User: How does the starting design sit on its target, a putative bacterial response regulator with a CheY-like receiver domain and an AAA-type ATPase?

Target: MIKLLLVEDDPQVRSMLSETLRQEGYEVVEAANGREAIAAYKASPADLVITDIIMPEQDGVETIHSLRRDFPQAKIIAISGGSANVRGEYLLGTADALGAMKTFKKPVDINLLLKTIADLLGAKT

Starting binder: SDEERREFLKYLDVIEKTAKLVVPEYFPDPAPVFDSFRRKIENGEPDAEDELEEVRRLKRKYPDETKLVKILSSLIELIESYIKVMREAAQ

In silico complex, binder last:
Amino acid sequence: MIKLLLVEDDPQVRSMLSETLRQEGYEVVEAANGREAIAAYKASPADLVITDIIMPEQDGVETIHSLRRDFPQAKIIAISGGSANVRGEYLLGTADALGAMKTFKKPVDINLLLKTIADLLGAKT
Amino acid sequence: SDEERREFLKYLDVIEKTAKLVVPEYFPDPAPVFDSFRRKIENGEPDAEDELEEVRRLKRKYPDETKLVKILSSLIELIESYIKVMREAAQ
Repeated sequence: MIKLLLVEDDPQVRSMLSETLRQEGYEVVEAANGREAIAAYKASPADLVITDIIMPEQDGVETIHSLRRDFPQAKIIAISGGSANVRGEYLLGTADALGAMKTFKKPVDINLLLKTIADLLGAKT
Repeated sequence: SDEERREFLKYLDVIEKTAKLVVPEYFPDPAPVFDSFRRKIENGEPDAEDELEEVRRLKRKYPDETKLVKILSSLIELIESYIKVMREAAQ
């Protein structure tokens, strides 16, 4: 079973995404912050990490950086915030430079996310 | 609005932190632009064309530094969006 590590500080968003991913057949490990995410990845490396880049005190930036530094094999999808007037797309190049393989803006297109996960891992569930 | 400016500041801070972590050897060059643009966002100043031109100049200065170019491109897009949002709010 493919294991995903989902890093999201908003518990409602985290629960909604986790439920969706589990319904698609993924094992999901949840983390509310970067410290939990790094500890969980170290204890049992996930096949893919999905993390919000906009978390308090730039925790998402540090999480991606630390995972890429300490676990160069880590595969990472970044999720970037957005609003009607400030598009999350502005962080796509930044997330890429930080080491994310793909970046999504919020609100996350679930169908595109699921397709991207399958493409990166070579499987569809 | 204050909310819009807070959002621009959040994105600017993410871009700046990434530059400091990923390309620390090049970061001193764009630091004045980050500082100047932050000040303009905080003050609600609509004209950031000087900052935009400086980031474009920096991108041209280091055309082969792939990670730096990606980060500077994000900053260019953020500044362009800020200018557009502030112009529309003034109408």

Reply: Binder helix 1 runs from the target's loop at N85 and V86, past I54 and L91, to H65 and L98. Helix 4 lies against target Y90 through A97. Every structure and effect on binding here comes from computation, not experiment.

User: Would the binder lose grip with Y11D and I71V?

Reply: Yes, its predicted grip loosens. Binder Y11 nestles among target I54, G81, V86, R87, G88, Y90 and L91, whereas aspartate reaches only Y90 and L91. V71 hardly reaches target A97. Both smaller side chains probably leave gaps.

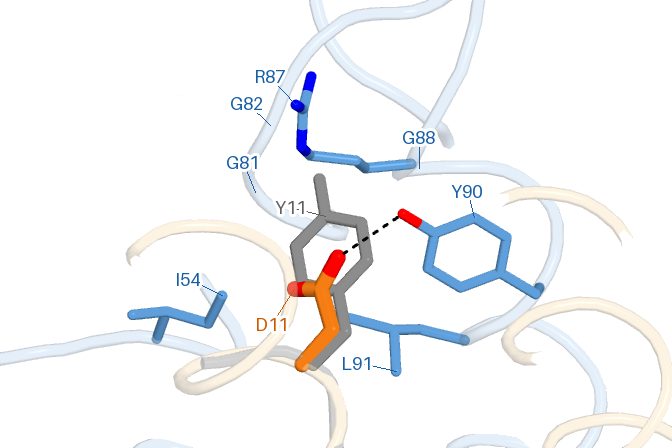
Y11D near target I54, Y90 and L91, with the old side chain gray, the new orange and target residues blue. These views use one predicted model apiece and draw its polar contacts as dashes; the text follows the consensus of the predictions, so the two can differ.

User: Do V22Y and L78V make the binder less effective?

Reply: Yes, less effective in the prediction. Binder Y22 hydrogen-bonds to target H65 and keeps L98 but gives up A97, while V78 still meets target Y90. A compact side chain may suit position 22 better.

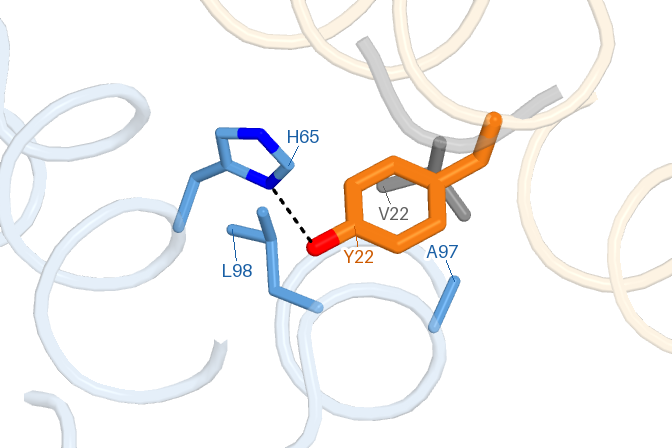
V22Y with target H65, A97 and L98.

User: Which way does binding move with D13E and K67Y?

Reply: Downward, as modelled. Binder E13 loses aspartate's contact with target Q58, while Y67 rests on target A97, which lysine only grazed. These small shifts don't clearly explain the decline.

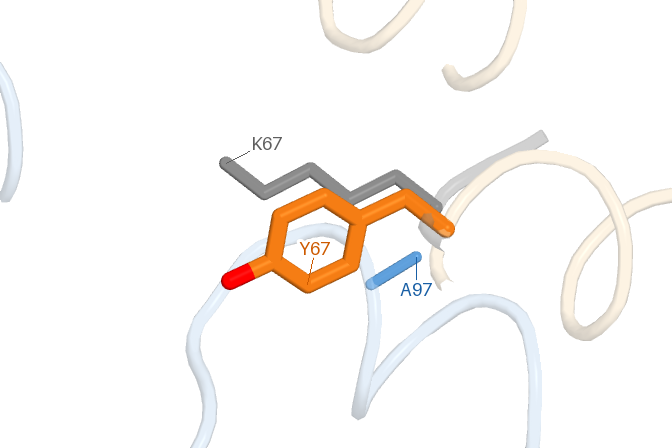
K67Y beside target A97.

User: Would binding suffer with F8L and K67W?

Reply: Yes, it is predicted to suffer. Binder L8 keeps target V86, and W67 lies against target D96 and A97. No lost contact accounts for this, though neither mutant with a ring at 67 helps.

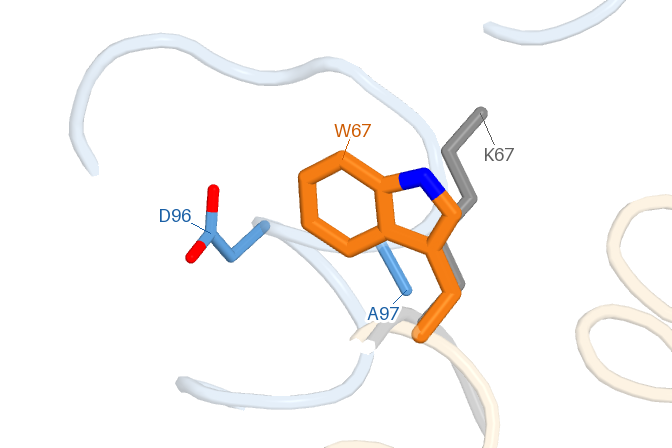
K67W beside target D96 and A97.

User: Should we expect improvement from I15L and I71M?

Reply: No, expect a decline. Binder residue 15 leaves target L91 and residue 71 leaves A97, both turning to T94. Binder K70 also loses packing against target G93 and D96. The branched isoleucines may fit better.

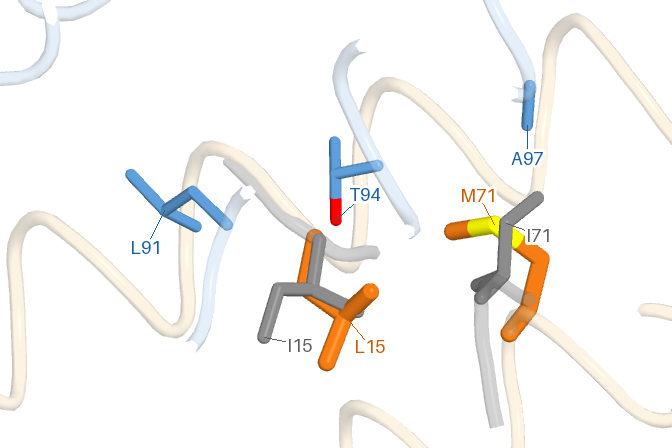
I71M and I15L with target L91, T94 and A97.

User: Would V14T and T18W cost the binder its grip?

Reply: Yes, the predicted grip loosens sharply, and no reliable pose emerges. In the starting design, binder V14 sits among target I53, I54, V61 and L91, and T18 against T94 and L98. A hydroxyl in that greasy patch, or tryptophan's bulk, could be responsible.

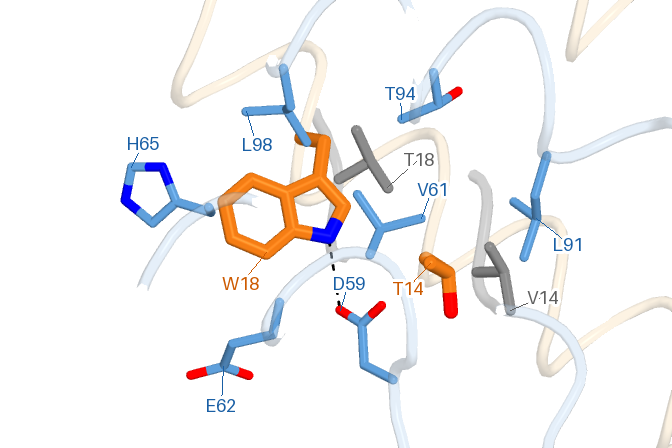
T18W and V14T with target V61, H65, L91, T94 and L98.

User: Is the binder less effective with E4D and I15A?

Reply: No, it is predicted to be about equally effective. Binder D4 adds a hydrogen bond to target N85, while A15 loses target L91 and binder S74 loses some hydrogen bonding. Gains and losses may cancel.

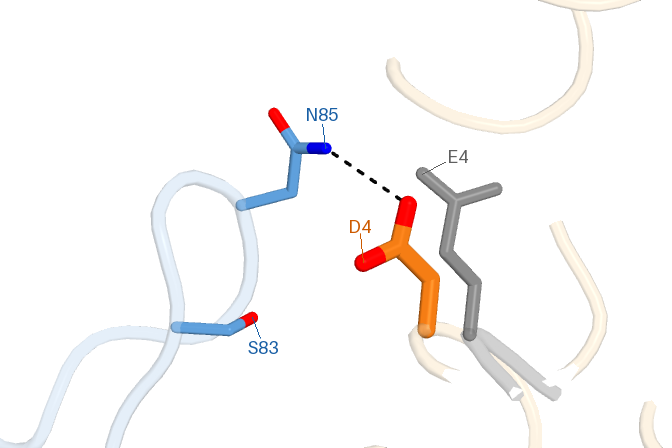
E4D near target S83 and N85.

User: Where do K10E and Y11F take binding?

Reply: Upward in the prediction, making this mutant the running best. Without the hydroxyl, binder F11 loses hydrogen bonds to the target backbone at G81 and G82 but stays against I54, V86 and L91. E10 brushes target I54, and binder E7 gains a hydrogen bond to target S83. The pocket seems to need the ring more than the hydroxyl, though either substitution could drive the gain.

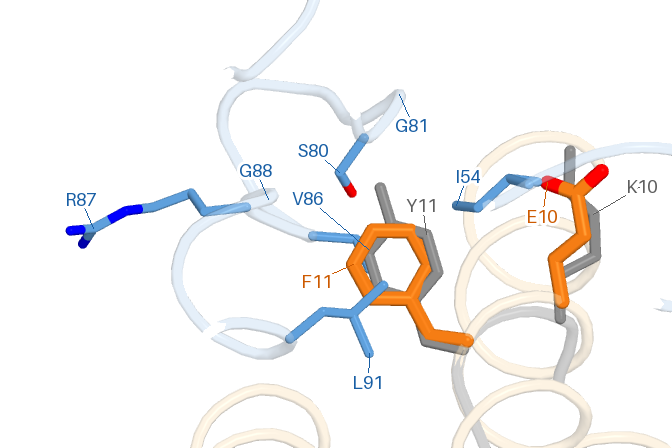
Y11F and K10E with target I54, G81, V86 and L91.

User: Would adding E4A, F8Y and D13G hurt binding?

Reply: No, predicted binding improves, and all three join the running best. Binder Y8 keeps target V86, and its hydroxyl allows a hydrogen bond to the backbone of N85. Binder E7 also bonds to N85, while A4 rests against it without glutamate's hydrogen bond. G13 nearly lets go of target Q58. Better anchoring of the N85 loop is a plausible reason.

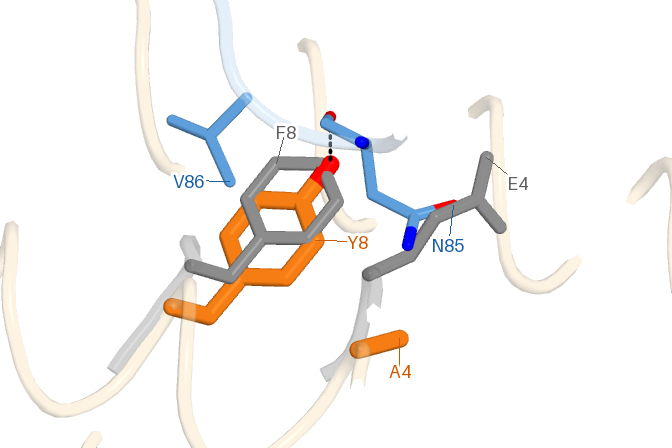
F8Y and E4A beside target N85 and V86.

User: Should F11E, K17R and K70F improve on that?

Reply: No, expect a steep decline. Binder E11 abandons target I54, V86 and L91 for Y90. R17 keeps target V61 but loses Q58, and F70 cannot form lysine's salt bridge with target D96. Emptying the hydrophobic pocket is probably a major cost.

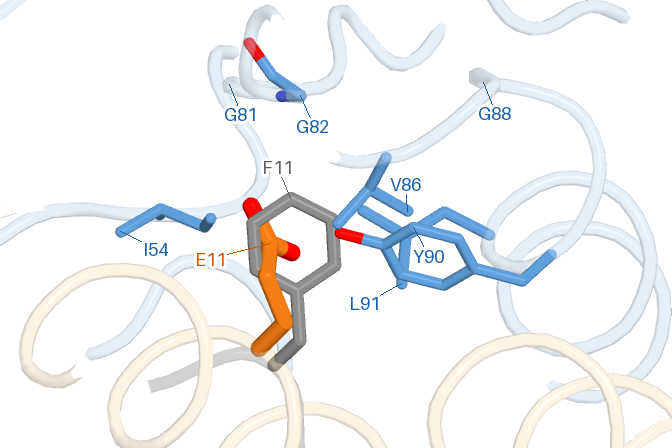
F11E with target I54, V86, Y90 and L91.

User: Would the grip weaken with A4E and F11D?

Reply: Yes, the modelled grip weakens greatly. Binder D11 gains a salt bridge to target R87 and a hydrogen bond to Y90 but loses I54 and V86. E4 shifts from target N85 to V86, and binder E7 releases target S83. Polar bonds apparently cannot replace the ring's packing.

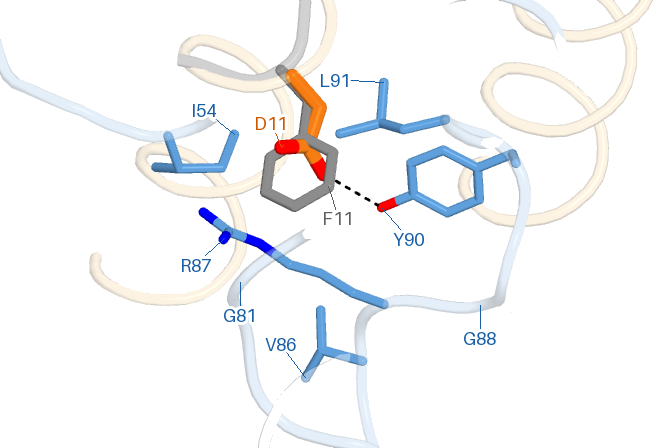
F11D with target I54, V86, R87, Y90 and L91.

User: Do E10I, K70L and L78A leave the binder less effective?

Reply: Yes, by the prediction. Binder L70 lies along target G93, D96 and A97 but forfeits the D96 salt bridge. I10 only skims target I54, and A78 has no lasting contact. The lost charge pair may matter, though it isn't tested alone.

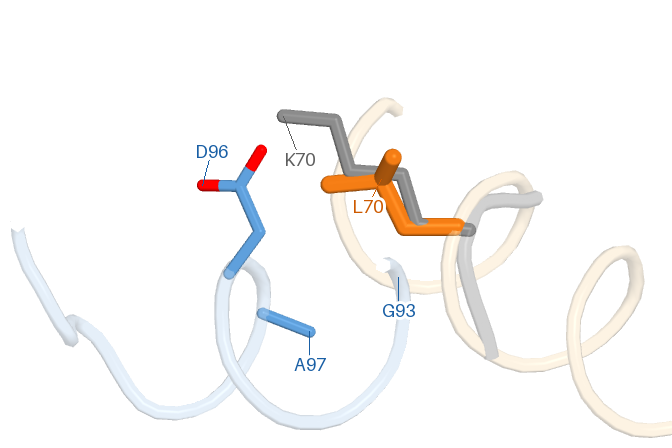
K70L with target G93, D96 and A97.

User: In which direction do A4L and S81G move binding?

Reply: Upward, as computed, so the running best takes both. Binder L4 offers target N85 a larger side chain. The binder's G81 largely withdraws from target Y90, while binder L78 now settles against that ring. Removing the serine may make room, but the credit can't be divided.

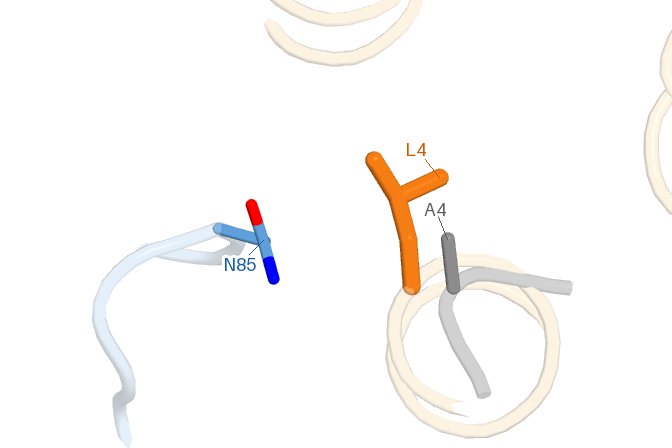
A4L beside target N85.

User: Would binding suffer from E10M, K17L and L78F?

Reply: Yes, predicted binding suffers. Binder M10 keeps target I54, F78 keeps Y90, and L17 adds E62 to Q58 and V61. However, binder Y8 loses target N85, and leucine may suit the polar surroundings of position 17 less than lysine does.

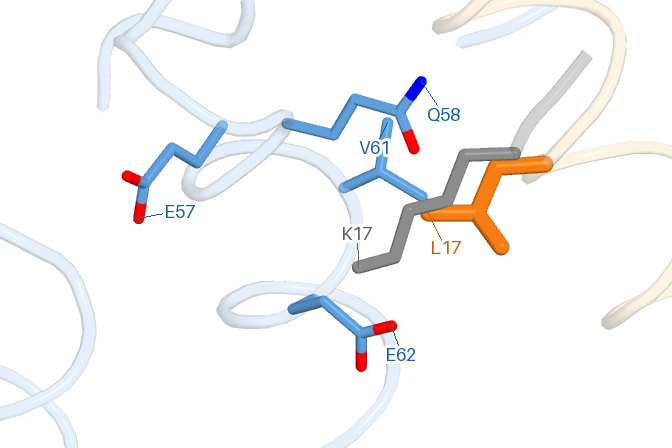
K17L with target E57, Q58, V61 and E62.

User: Can we expect a better binder from F11L and E77W?

Reply: No, expect a weaker one. Binder L11 holds target I54, V86 and L91 but no longer reaches target G81, while W77 meets target Y90 as glutamate did. Binder E7 and Y8 lose hydrogen bonds to target N85. Leucine may fill the pocket less fully than a ring.

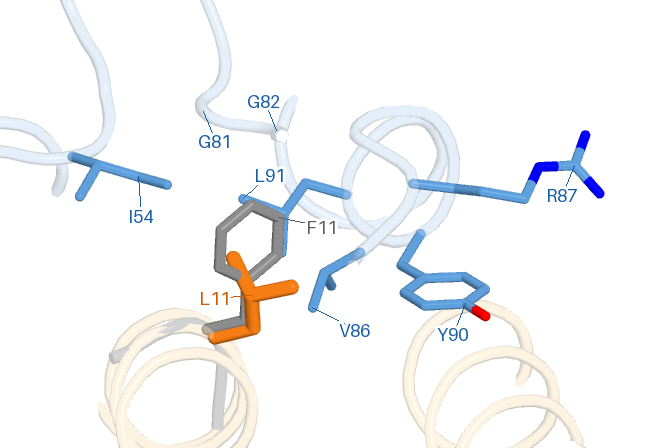
F11L with target I54, G81, V86 and L91.

User: Would G13D and S74D loosen the grip?

Reply: No, the predicted grip stays about the same, so neither is kept. Binder D13 regains target Q58. D74 still hydrogen-bonds to target T94 and trades a backbone bond at Y90 for one at G93. Binder Y8 loses target N85, perhaps offsetting any gain.

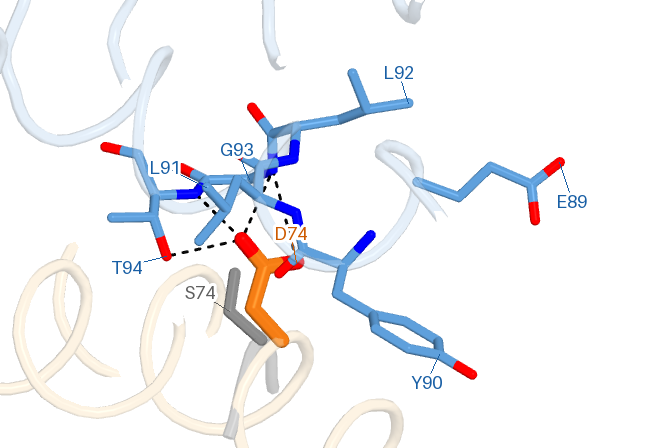
S74D with target Y90, L91, G93 and T94.

User: Do E7I and K17T reduce the binder's effectiveness?

Reply: Yes, its predicted effectiveness falls. Binder I7 touches target V86 but cannot make glutamate's hydrogen bonds to S83 and N85. T17 retains target Q58 and V61, so the lost bonds look the likelier cause.

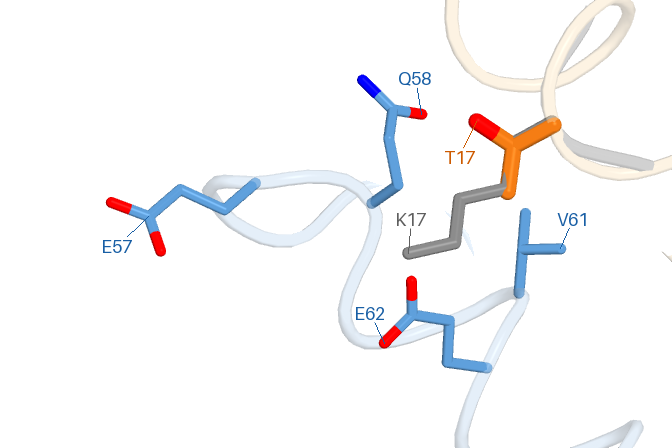
K17T with target E57, Q58, V61 and E62.

User: Which way does binding go with E10A and L21Y?

Reply: It stays roughly flat in the prediction, and neither is carried forward. Binder Y21 keeps target H65, adds V61 and hydrogen-bonds to E62, while A10 nearly loses target I54. These changes may balance out.

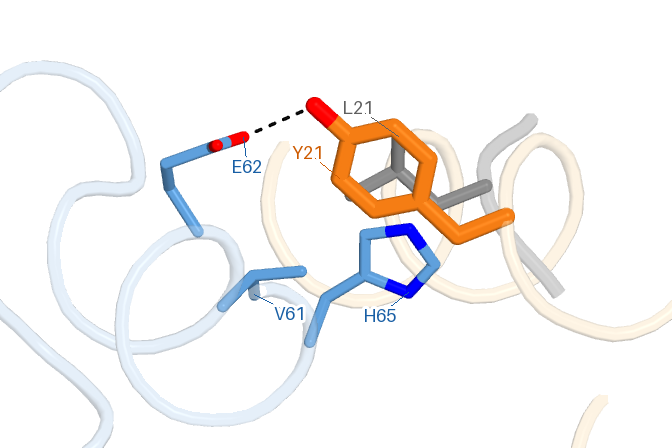
L21Y with target V61, E62 and H65.

User: Which design is best overall?

Reply: The one carrying E4L, F8Y, K10E, Y11F, D13G and S81G relative to the start. Its predicted binding is far better, and its interface is modelled with confidence.

Final binder: SDELRREYLEFLGVIEKTAKLVVPEYFPDPAPVFDSFRRKIENGEPDAEDELEEVRRLKRKYPDETKLVKILSSLIELIEGYIKVMREAAQ

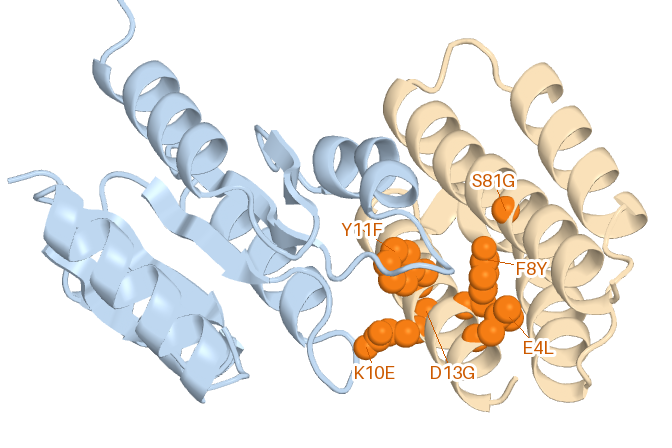
The final complex, target pale blue and binder pale orange, with side chains that differ from the start as orange spheres.

User: What does this target want from a binder?

Reply: Every mutant combines substitutions, so these preferences are inferred. The predictions favor an aromatic ring at binder position 11, preferably phenylalanine, against target I54, V86 and L91. Beside it they favor compact side chains: V14 in the hydrophobic patch, T18 by target T94 and L98, and V22 and I71 on target A97.

Around that core, they favor hydrogen-bonding groups at binder 7 and 8, glutamate and tyrosine, for target S83 and N85, with leucine at 4. Lysines suit binder 17, near target Q58, and 70, paired with target D96. A small polar residue at binder 74 serves target T94, while leucine at 78 and glycine at 81 suit target Y90.

They argue most strongly against an acid at binder 11 and against pairing a polar 14 with a bulky 18. Rings at 67 bring no predicted benefit, nor do mutants that give up the polar groups at 7 or 70.